Scientist: The target is Armadillo repeat-containing protein 8 from Rhabditida, possibly a single domain: MPQTLQASAGALQNLAACQFDPSVNVRACVRTEKGLPVLVELLRLHDDKVVCAVTTALRNLSLDQRNRELIGKYAMKDLVAKLPQAGQGCRDPSVSDATVGAVLGILFETVRHSADFTRNIHECGGTERLRSLASSYPVYSGRICKYASQVLWILV

The starting design is an 87-residue minibinder: RRRWELFFQEMQEFFQLFLRAKERRGRGLSSSSEEDELLAAFDRLFWRYFDNVDDDDDVSDDEMDRIMEAFEKIALGIREVARRDRR

The predicted pose of the binder on its target:
Amino acid sequence: MPQTLQASAGALQNLAACQFDPSVNVRACVRTEKGLPVLVELLRLHDDKVVCAVTTALRNLSLDQRNRELIGKYAMKDLVAKLPQAGQGCRDPSVSDATVGAVLGILFETVRHSADFTRNIHECGGTERLRSLASSYPVYSGRICKYASQVLWILV
Amino acid sequence: RRRWELFFQEMQEFFQLFLRAKERRGRGLSSSSEEDELLAAFDRLFWRYFDNVDDDDDVSDDEMDRIMEAFEKIALGIREVARRDRR
């Protein structure tokens, strides 16, 4: 079933890319209550192409308040798990920088609009991963370090 | 790219310094008006610098120097406040 899951993620990525135009807001039309369990399951795959497509779609969905609440409630643990583990400063070869960047974008959108998800991020170990990521240059790019610092600055 | 490395080293140190100051304030362990002003100044510089940079790290030497001078000035202030608060 990996090809079916991959095709579903690719279709979501294509839809998000086609609908990223600010004048067209497909984000409000997607019922994430039924789609979110599928997206969360896809995040757990060991195929970064799929995970990157899903995190990109979730980043776009996070621009809407209702979707942010659902993402914060149901997807936060799996999103934080895509960030490199705290410590050593080692890059996770199974997760692309694009996926890391998309996850940081989702976290930024969720924390800058509400403090409700700060505890969730902390309980998932996200604060520690963000601290490590913010100080990880040059293992991670300066841009990723900046985004991690942005999220961390809001969380503290 | 030794200059770029030094820039990121200093920026990370300034960020950690102010992050610790913000954490102490959030826990009620520190509440001077001088510290509040320094945290507000860092907050403004932090968002001005980082809010519009969502691509590469292409910062000119002159711009890098200006950014570092501004952060260094307020970092000296917060270090002095922290020193005075110790006993």
């Amino acid at each position: 079933m990996p090809q079916t899951l991959q095709a579903s993620a690719g279709a979501l990525q294509n839809l998000a890319a086609c609908q990223f135009d600010p004048s067209v807001n497909v984000r409000a039309c997607v019922r994430t209550e039924k789609g979110l369990p599928v997206l969360v399951e896809l995040l757990r795959l060991h195929d970064d192409k799929v995970v990157c497509a899903v995190t990109t779609a979730l980043r776009n969905l996070s621009l809407d308040q209702r979707n942010r609440e659902l993402i914060g409630k149901y997807a936060m643990k799996d999103l934080v798990a895509k960030l490199p583990q705290a410590g050593q400063g080692c890059r996770d070869p199974s997760v692309s920088d694009a996926t890391v960047g998309a996850v940081l974008g989702i976290l930024f959108e969720t924390v800058r609009h509400s403090a409700d998800f700060t505890r969730n991020i902390h309980e998932c170990g996200g604060t520690e991963r963000l601290r490590s990521l913010a100080s990880s240059y040059p293992v991670y790019s300066g841009r990723i370090c900046k985004y991690a610092s942005q999220v961390l600055w809001i969380l503290v | 790219r030794r200059r770029w490395e030094l820039f990121f080293q200093e920026m990370q140190e300034f960020f950690q310094l102010f992050l610790r100051a913000k954490e102490r304030r959030g826990r009620g362990l520190s509440s001077s008006s001088e510290e509040d002003e320094l945290l507000a100044a860092f907050d403004r510089l932090f968002w001005r610098y980082f809010d519009n940079v969502d691509d590469d790290d292409d910062v000119s030497d002159d711009e890098m120097d200006r950014i570092m001078e501004a952060f260094e000035k307020i970092a000296l202030g917060i270090r002095e406040v922290a020193r005075r608060d110790r006993r």

What does the site look like?

Colleague: Binder helix 1 stretches from target Y137 to V156, while helix 2 covers target F108, K146, Q150 and I154. Both helices contact target W153. These structures, and the binding outcomes drawn from them, are computed rather than measured.

Scientist: Is binding preserved in the E23->Y candidate?

Colleague: No, it's predicted to be reduced. On helix 1, E23 forms a salt bridge with target R131 and touches target V156. Tyrosine keeps only the V156 contact, suggesting the charge pairing matters.

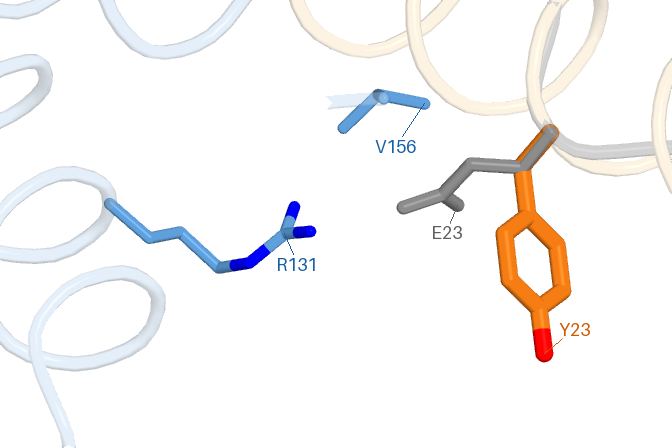
E23->Y beside target R131 and V156, with the old side chain gray, the new one orange and target residues blue. Throughout, dashed lines are the polar contacts of just the one model drawn; the text goes by what most predictions agree on, which may be fewer bonds.

Scientist: Give me a call on K22->W: keep, cut, or indifferent?

Colleague: Cut; predicted binding worsens sharply. K22, on helix 1, lies against target W153 and V156 and hydrogen-bonds to W153's backbone. With tryptophan, no reliable bound arrangement emerges. A bulky ring probably cannot replace lysine's flexible reach.

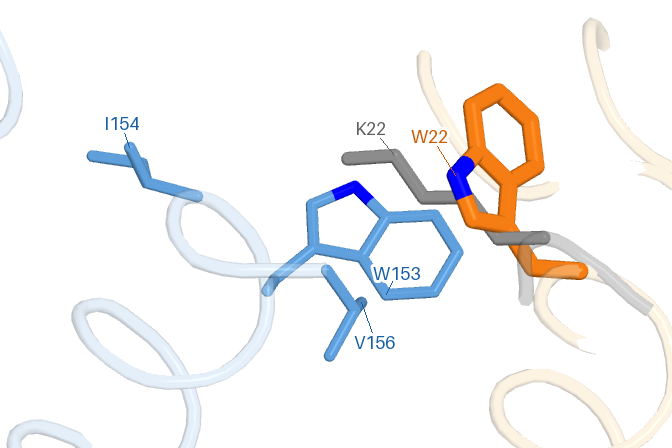
K22->W with target W153, I154 and V156.

Scientist: Does F42->N enhance binding?

Colleague: No, it greatly reduces predicted binding. F42, on helix 2, rests against target W153. Asparagine leaves the binder's placement uncertain, plausibly because a small polar amide cannot supply the ring's packing surface.

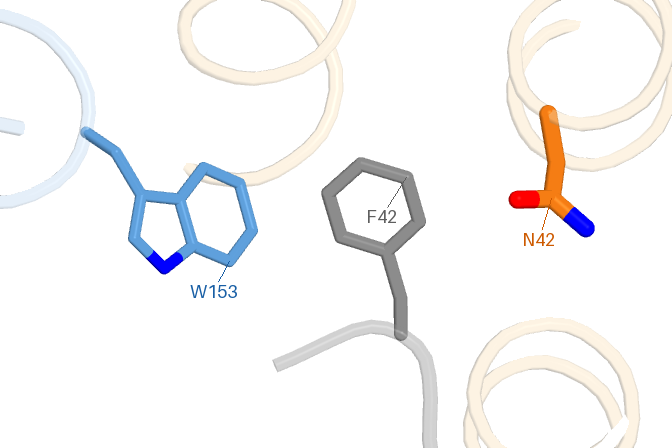
F42->N near target W153, with the variant laid onto the earlier design's pose.

Scientist: Explain what F18->A does to binding.

Colleague: It enhances predicted binding and becomes the running best. Alanine still touches target W153 from helix 1. Binder L19 now reaches W153 too, and binder K22 gains a hydrogen bond to target V156's backbone, although binder F15 loses target L152. Removing bulk may let the neighbours settle closer.

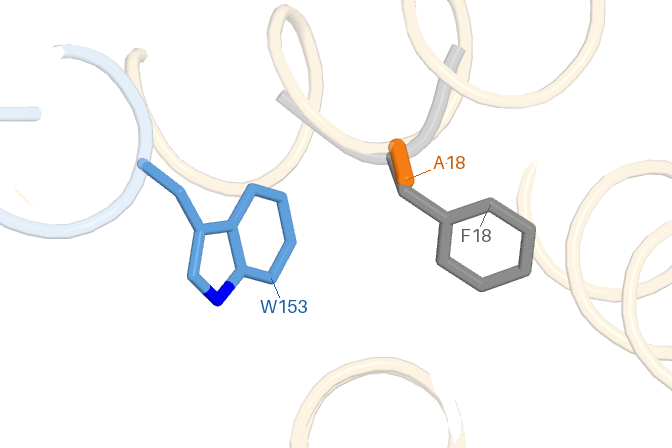
F18->A beside target W153.

Scientist: Imagine a version differing from the running best only by F42->Y. How would its affinity compare?

Colleague: Predicted affinity is roughly unchanged, so F42 stays. Both rings lie against target W153, suggesting this helix 2 position tolerates a hydroxyl when the aromatic surface remains.

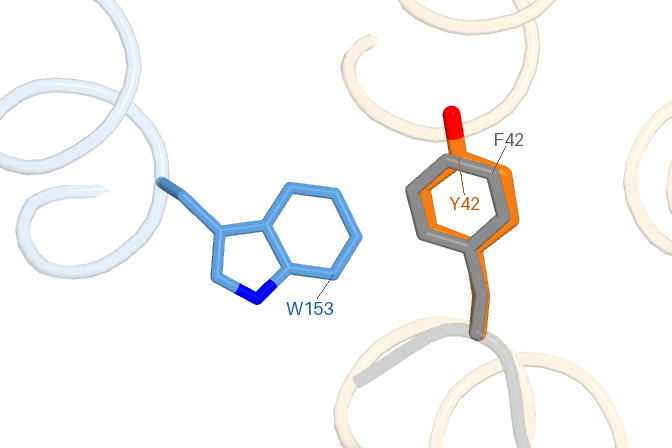
F42->Y beside target W153.

Scientist: Would you keep L19->Q or drop it?

Colleague: Drop it; modelled binding suffers badly. L19, on helix 1, nestles against target L152, W153 and V156. Glutamine loses W153, and binder K22 loses its bond to target V156's backbone. A polar amide seems poorly suited to this hydrophobic patch.

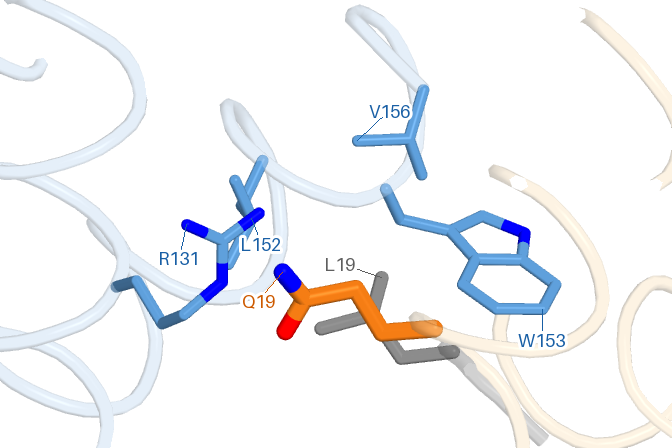
L19->Q with target R131, L152, W153 and V156.

Scientist: Is binding preserved with W47->S?

Colleague: No, it's expected to weaken. From helix 2, W47 spans target F108, Q150, W153 and I154. Serine makes no lasting contact, presumably being too short to bridge that surface. Binder K22's bond to target V156 also disappears.

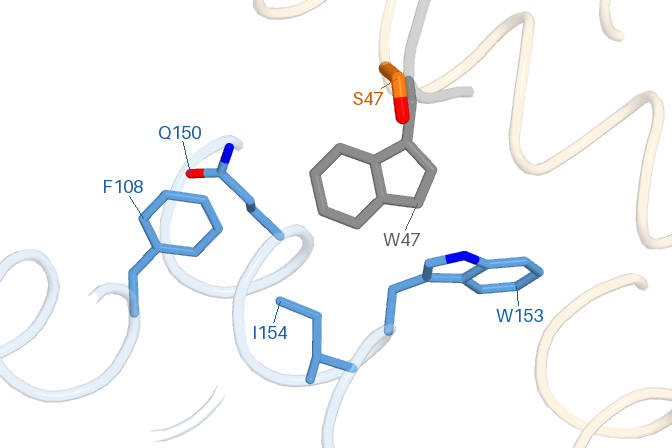
W47->S with target F108, Q150, W153 and I154.

Scientist: What's your call on F42->L: keep, cut, or indifferent?

Colleague: Cut; computed binding worsens. Leucine touches target W153 as phenylalanine does, but binder E23 loses contact with target V156. Together with asparagine and tyrosine, this suggests position 42 needs an aromatic ring, beyond mere hydrophobicity.

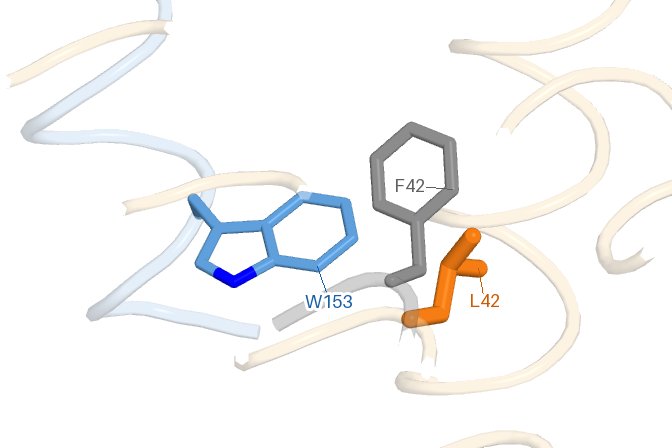
F42->L beside target W153.

Scientist: Does the F15->H candidate enhance binding?

Colleague: No, it reduces predicted binding. F15, on helix 1, contacts target S149 and W153. Histidine keeps S149 and hydrogen-bonds to its backbone, but loses W153. Binder W4 also loses target K146, and binder K22 its bond to target V156. The new hydrogen bond apparently doesn't repay those losses.

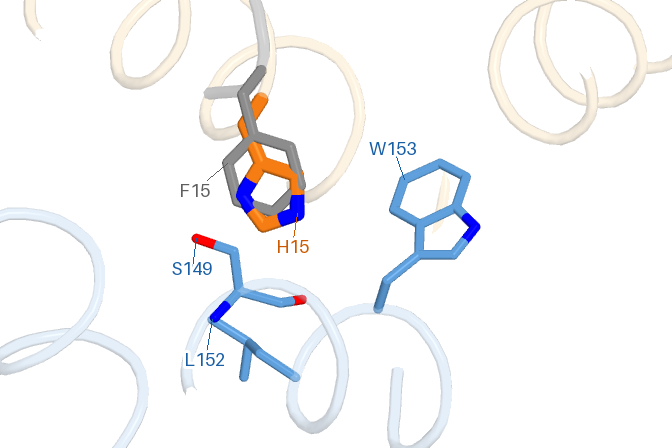
F15->H with target S149, L152 and W153.

Scientist: Explain what D43->P does.

Colleague: It severely impairs predicted binding. D43, on helix 2, hydrogen-bonds to target W153, whereas proline merely touches it. Elsewhere, binder W47 gains target S149 and binder D51 forms a salt bridge with target K146, but binder W4 and F8 lose K146, and binder F46 loses target Q150. Both the missing hydrogen bond and proline's tendency to disrupt helices may contribute.

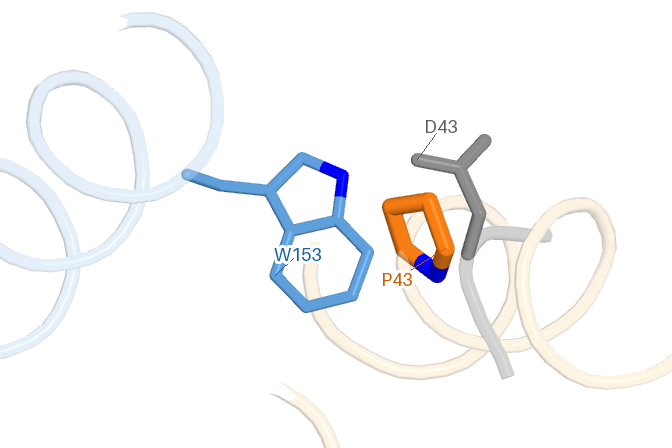
D43->P near target W153, with the old binder laid onto the new pose.

Scientist: Suppose the only change to the running best is F46->L. How does affinity compare?

Colleague: It's predicted to be lower. F46, on helix 2, covers target S149, Q150 and W153; leucine reaches only W153. Binder L19 and W47 also lose that tryptophan, and binder W4 loses target K146. The broad ring may support the surrounding packing.

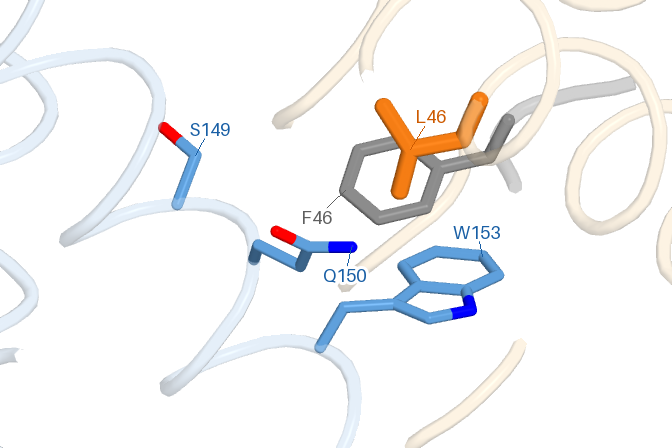
F46->L with target S149, Q150 and W153.

Scientist: Would you keep or drop F50->I?

Colleague: Keep it; predicted binding improves, and it joins F18->A in the running best. On helix 2, F50 touches target K146, while isoleucine touches both K146 and Q150. Its compact, branched shape may fit better against those long side chains.

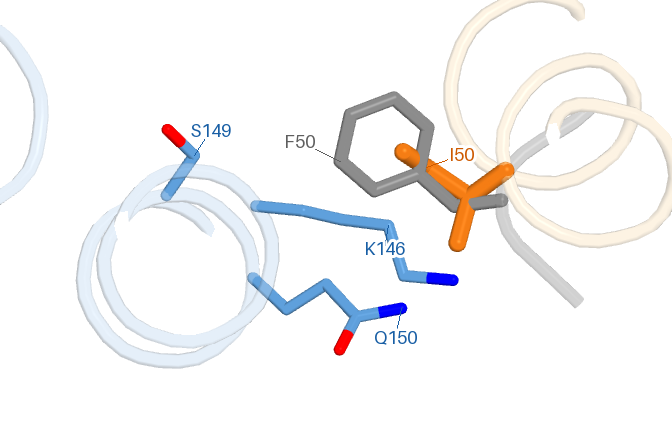
F50->I with target K146, S149 and Q150.

Scientist: With I50 in place, does F46->L preserve binding?

Colleague: No, modelled binding falls again. Leucine keeps target W153 but gives up S149 and Q150. Binder W47 loses target W153, and binder Q12 loses its hydrogen bond to target A134's backbone. The preference for phenylalanine holds in both backgrounds.

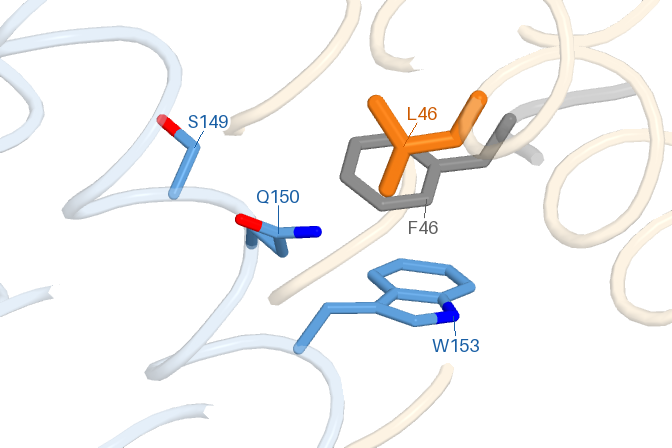
F46->L beside target S149, Q150 and W153.

Scientist: Give me a call on F8->M.

Colleague: Keep; predicted binding improves, making this the running best. F8, on helix 1, contacts target Y137, G142 and C145, while methionine retains only Y137 and G142. The contacts don't explain the gain, though a flexible side chain might fit more comfortably.

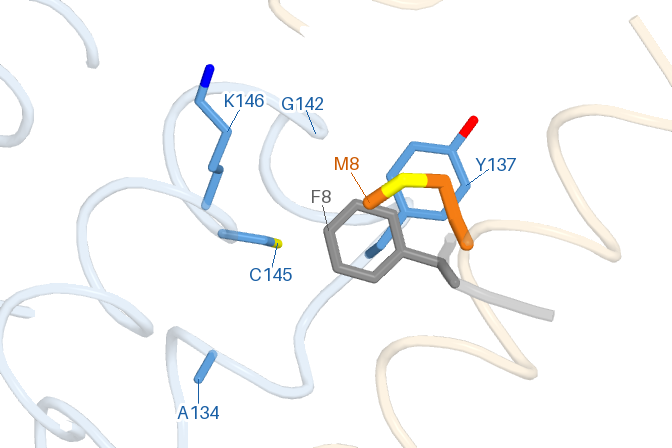
F8->M with target A134, Y137, G142, C145 and K146.

Scientist: Does V53->E enhance binding?

Colleague: No, it greatly reduces predicted binding. V53 sits in a binder loop, its backbone hydrogen-bonded to target K146. Glutamate only grazes that lysine, and binder D54 loses its salt bridge to it. Binder E5 and Q9 gain target Y137, but binder M8 loses it, and binder Q16's hydrogen bond to target S135 goes. Extra negative charge may rearrange this already acidic loop.

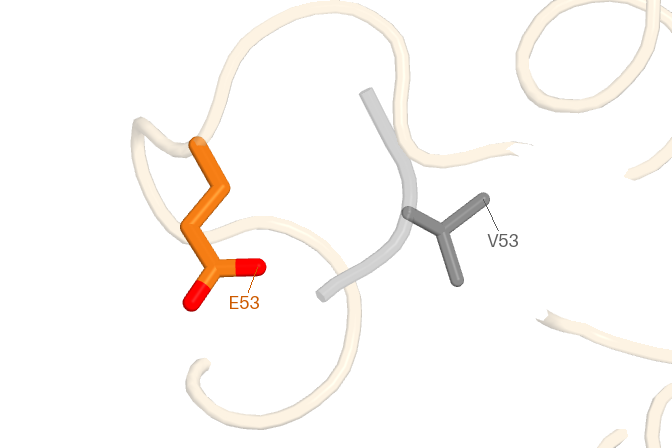
V53->E, with the old binder laid onto the new pose and no target residue close enough to draw.

Scientist: Which design is best overall?

Colleague: The one carrying F8->M, F18->A and F50->I. It has a confidently modelled interface and is predicted to bind far better than the start: RRRWELFMQEMQEFFQLALRAKERRGRGLSSSSEEDELLAAFDRLFWRYIDNVDDDDDVSDDEMDRIMEAFEKIALGIREVARRDRR

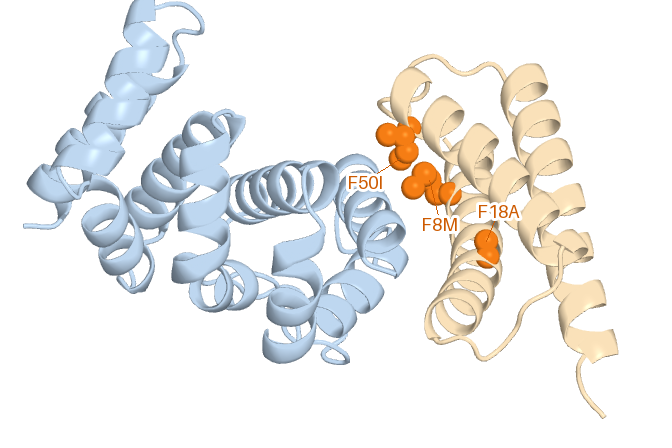
The final complex, with the target pale blue, the binder pale orange and side chains differing from the start as orange spheres.

Scientist: What does this target want from a binder?

Colleague: The predictions favor surrounding target W153 with binder aromatics at 15, 42, 46 and 47, hydrophobic leucine at 19 and small alanine at 18. Binder K22 and D43 add hydrogen bonds to that tryptophan, and E23 pairs with target R131. Farther out, flexible methionine at 8 and branched isoleucine at 50 are preferred over phenylalanine. The binder's loop fares better keeping V53, with D54 and D55 meeting target K146 and R143, respectively.

The predictions argue against shrinking those four aromatics, making 19 polar, putting a bulky ring at 22, removing the charge at 23, or introducing proline at 43 or glutamate at 53.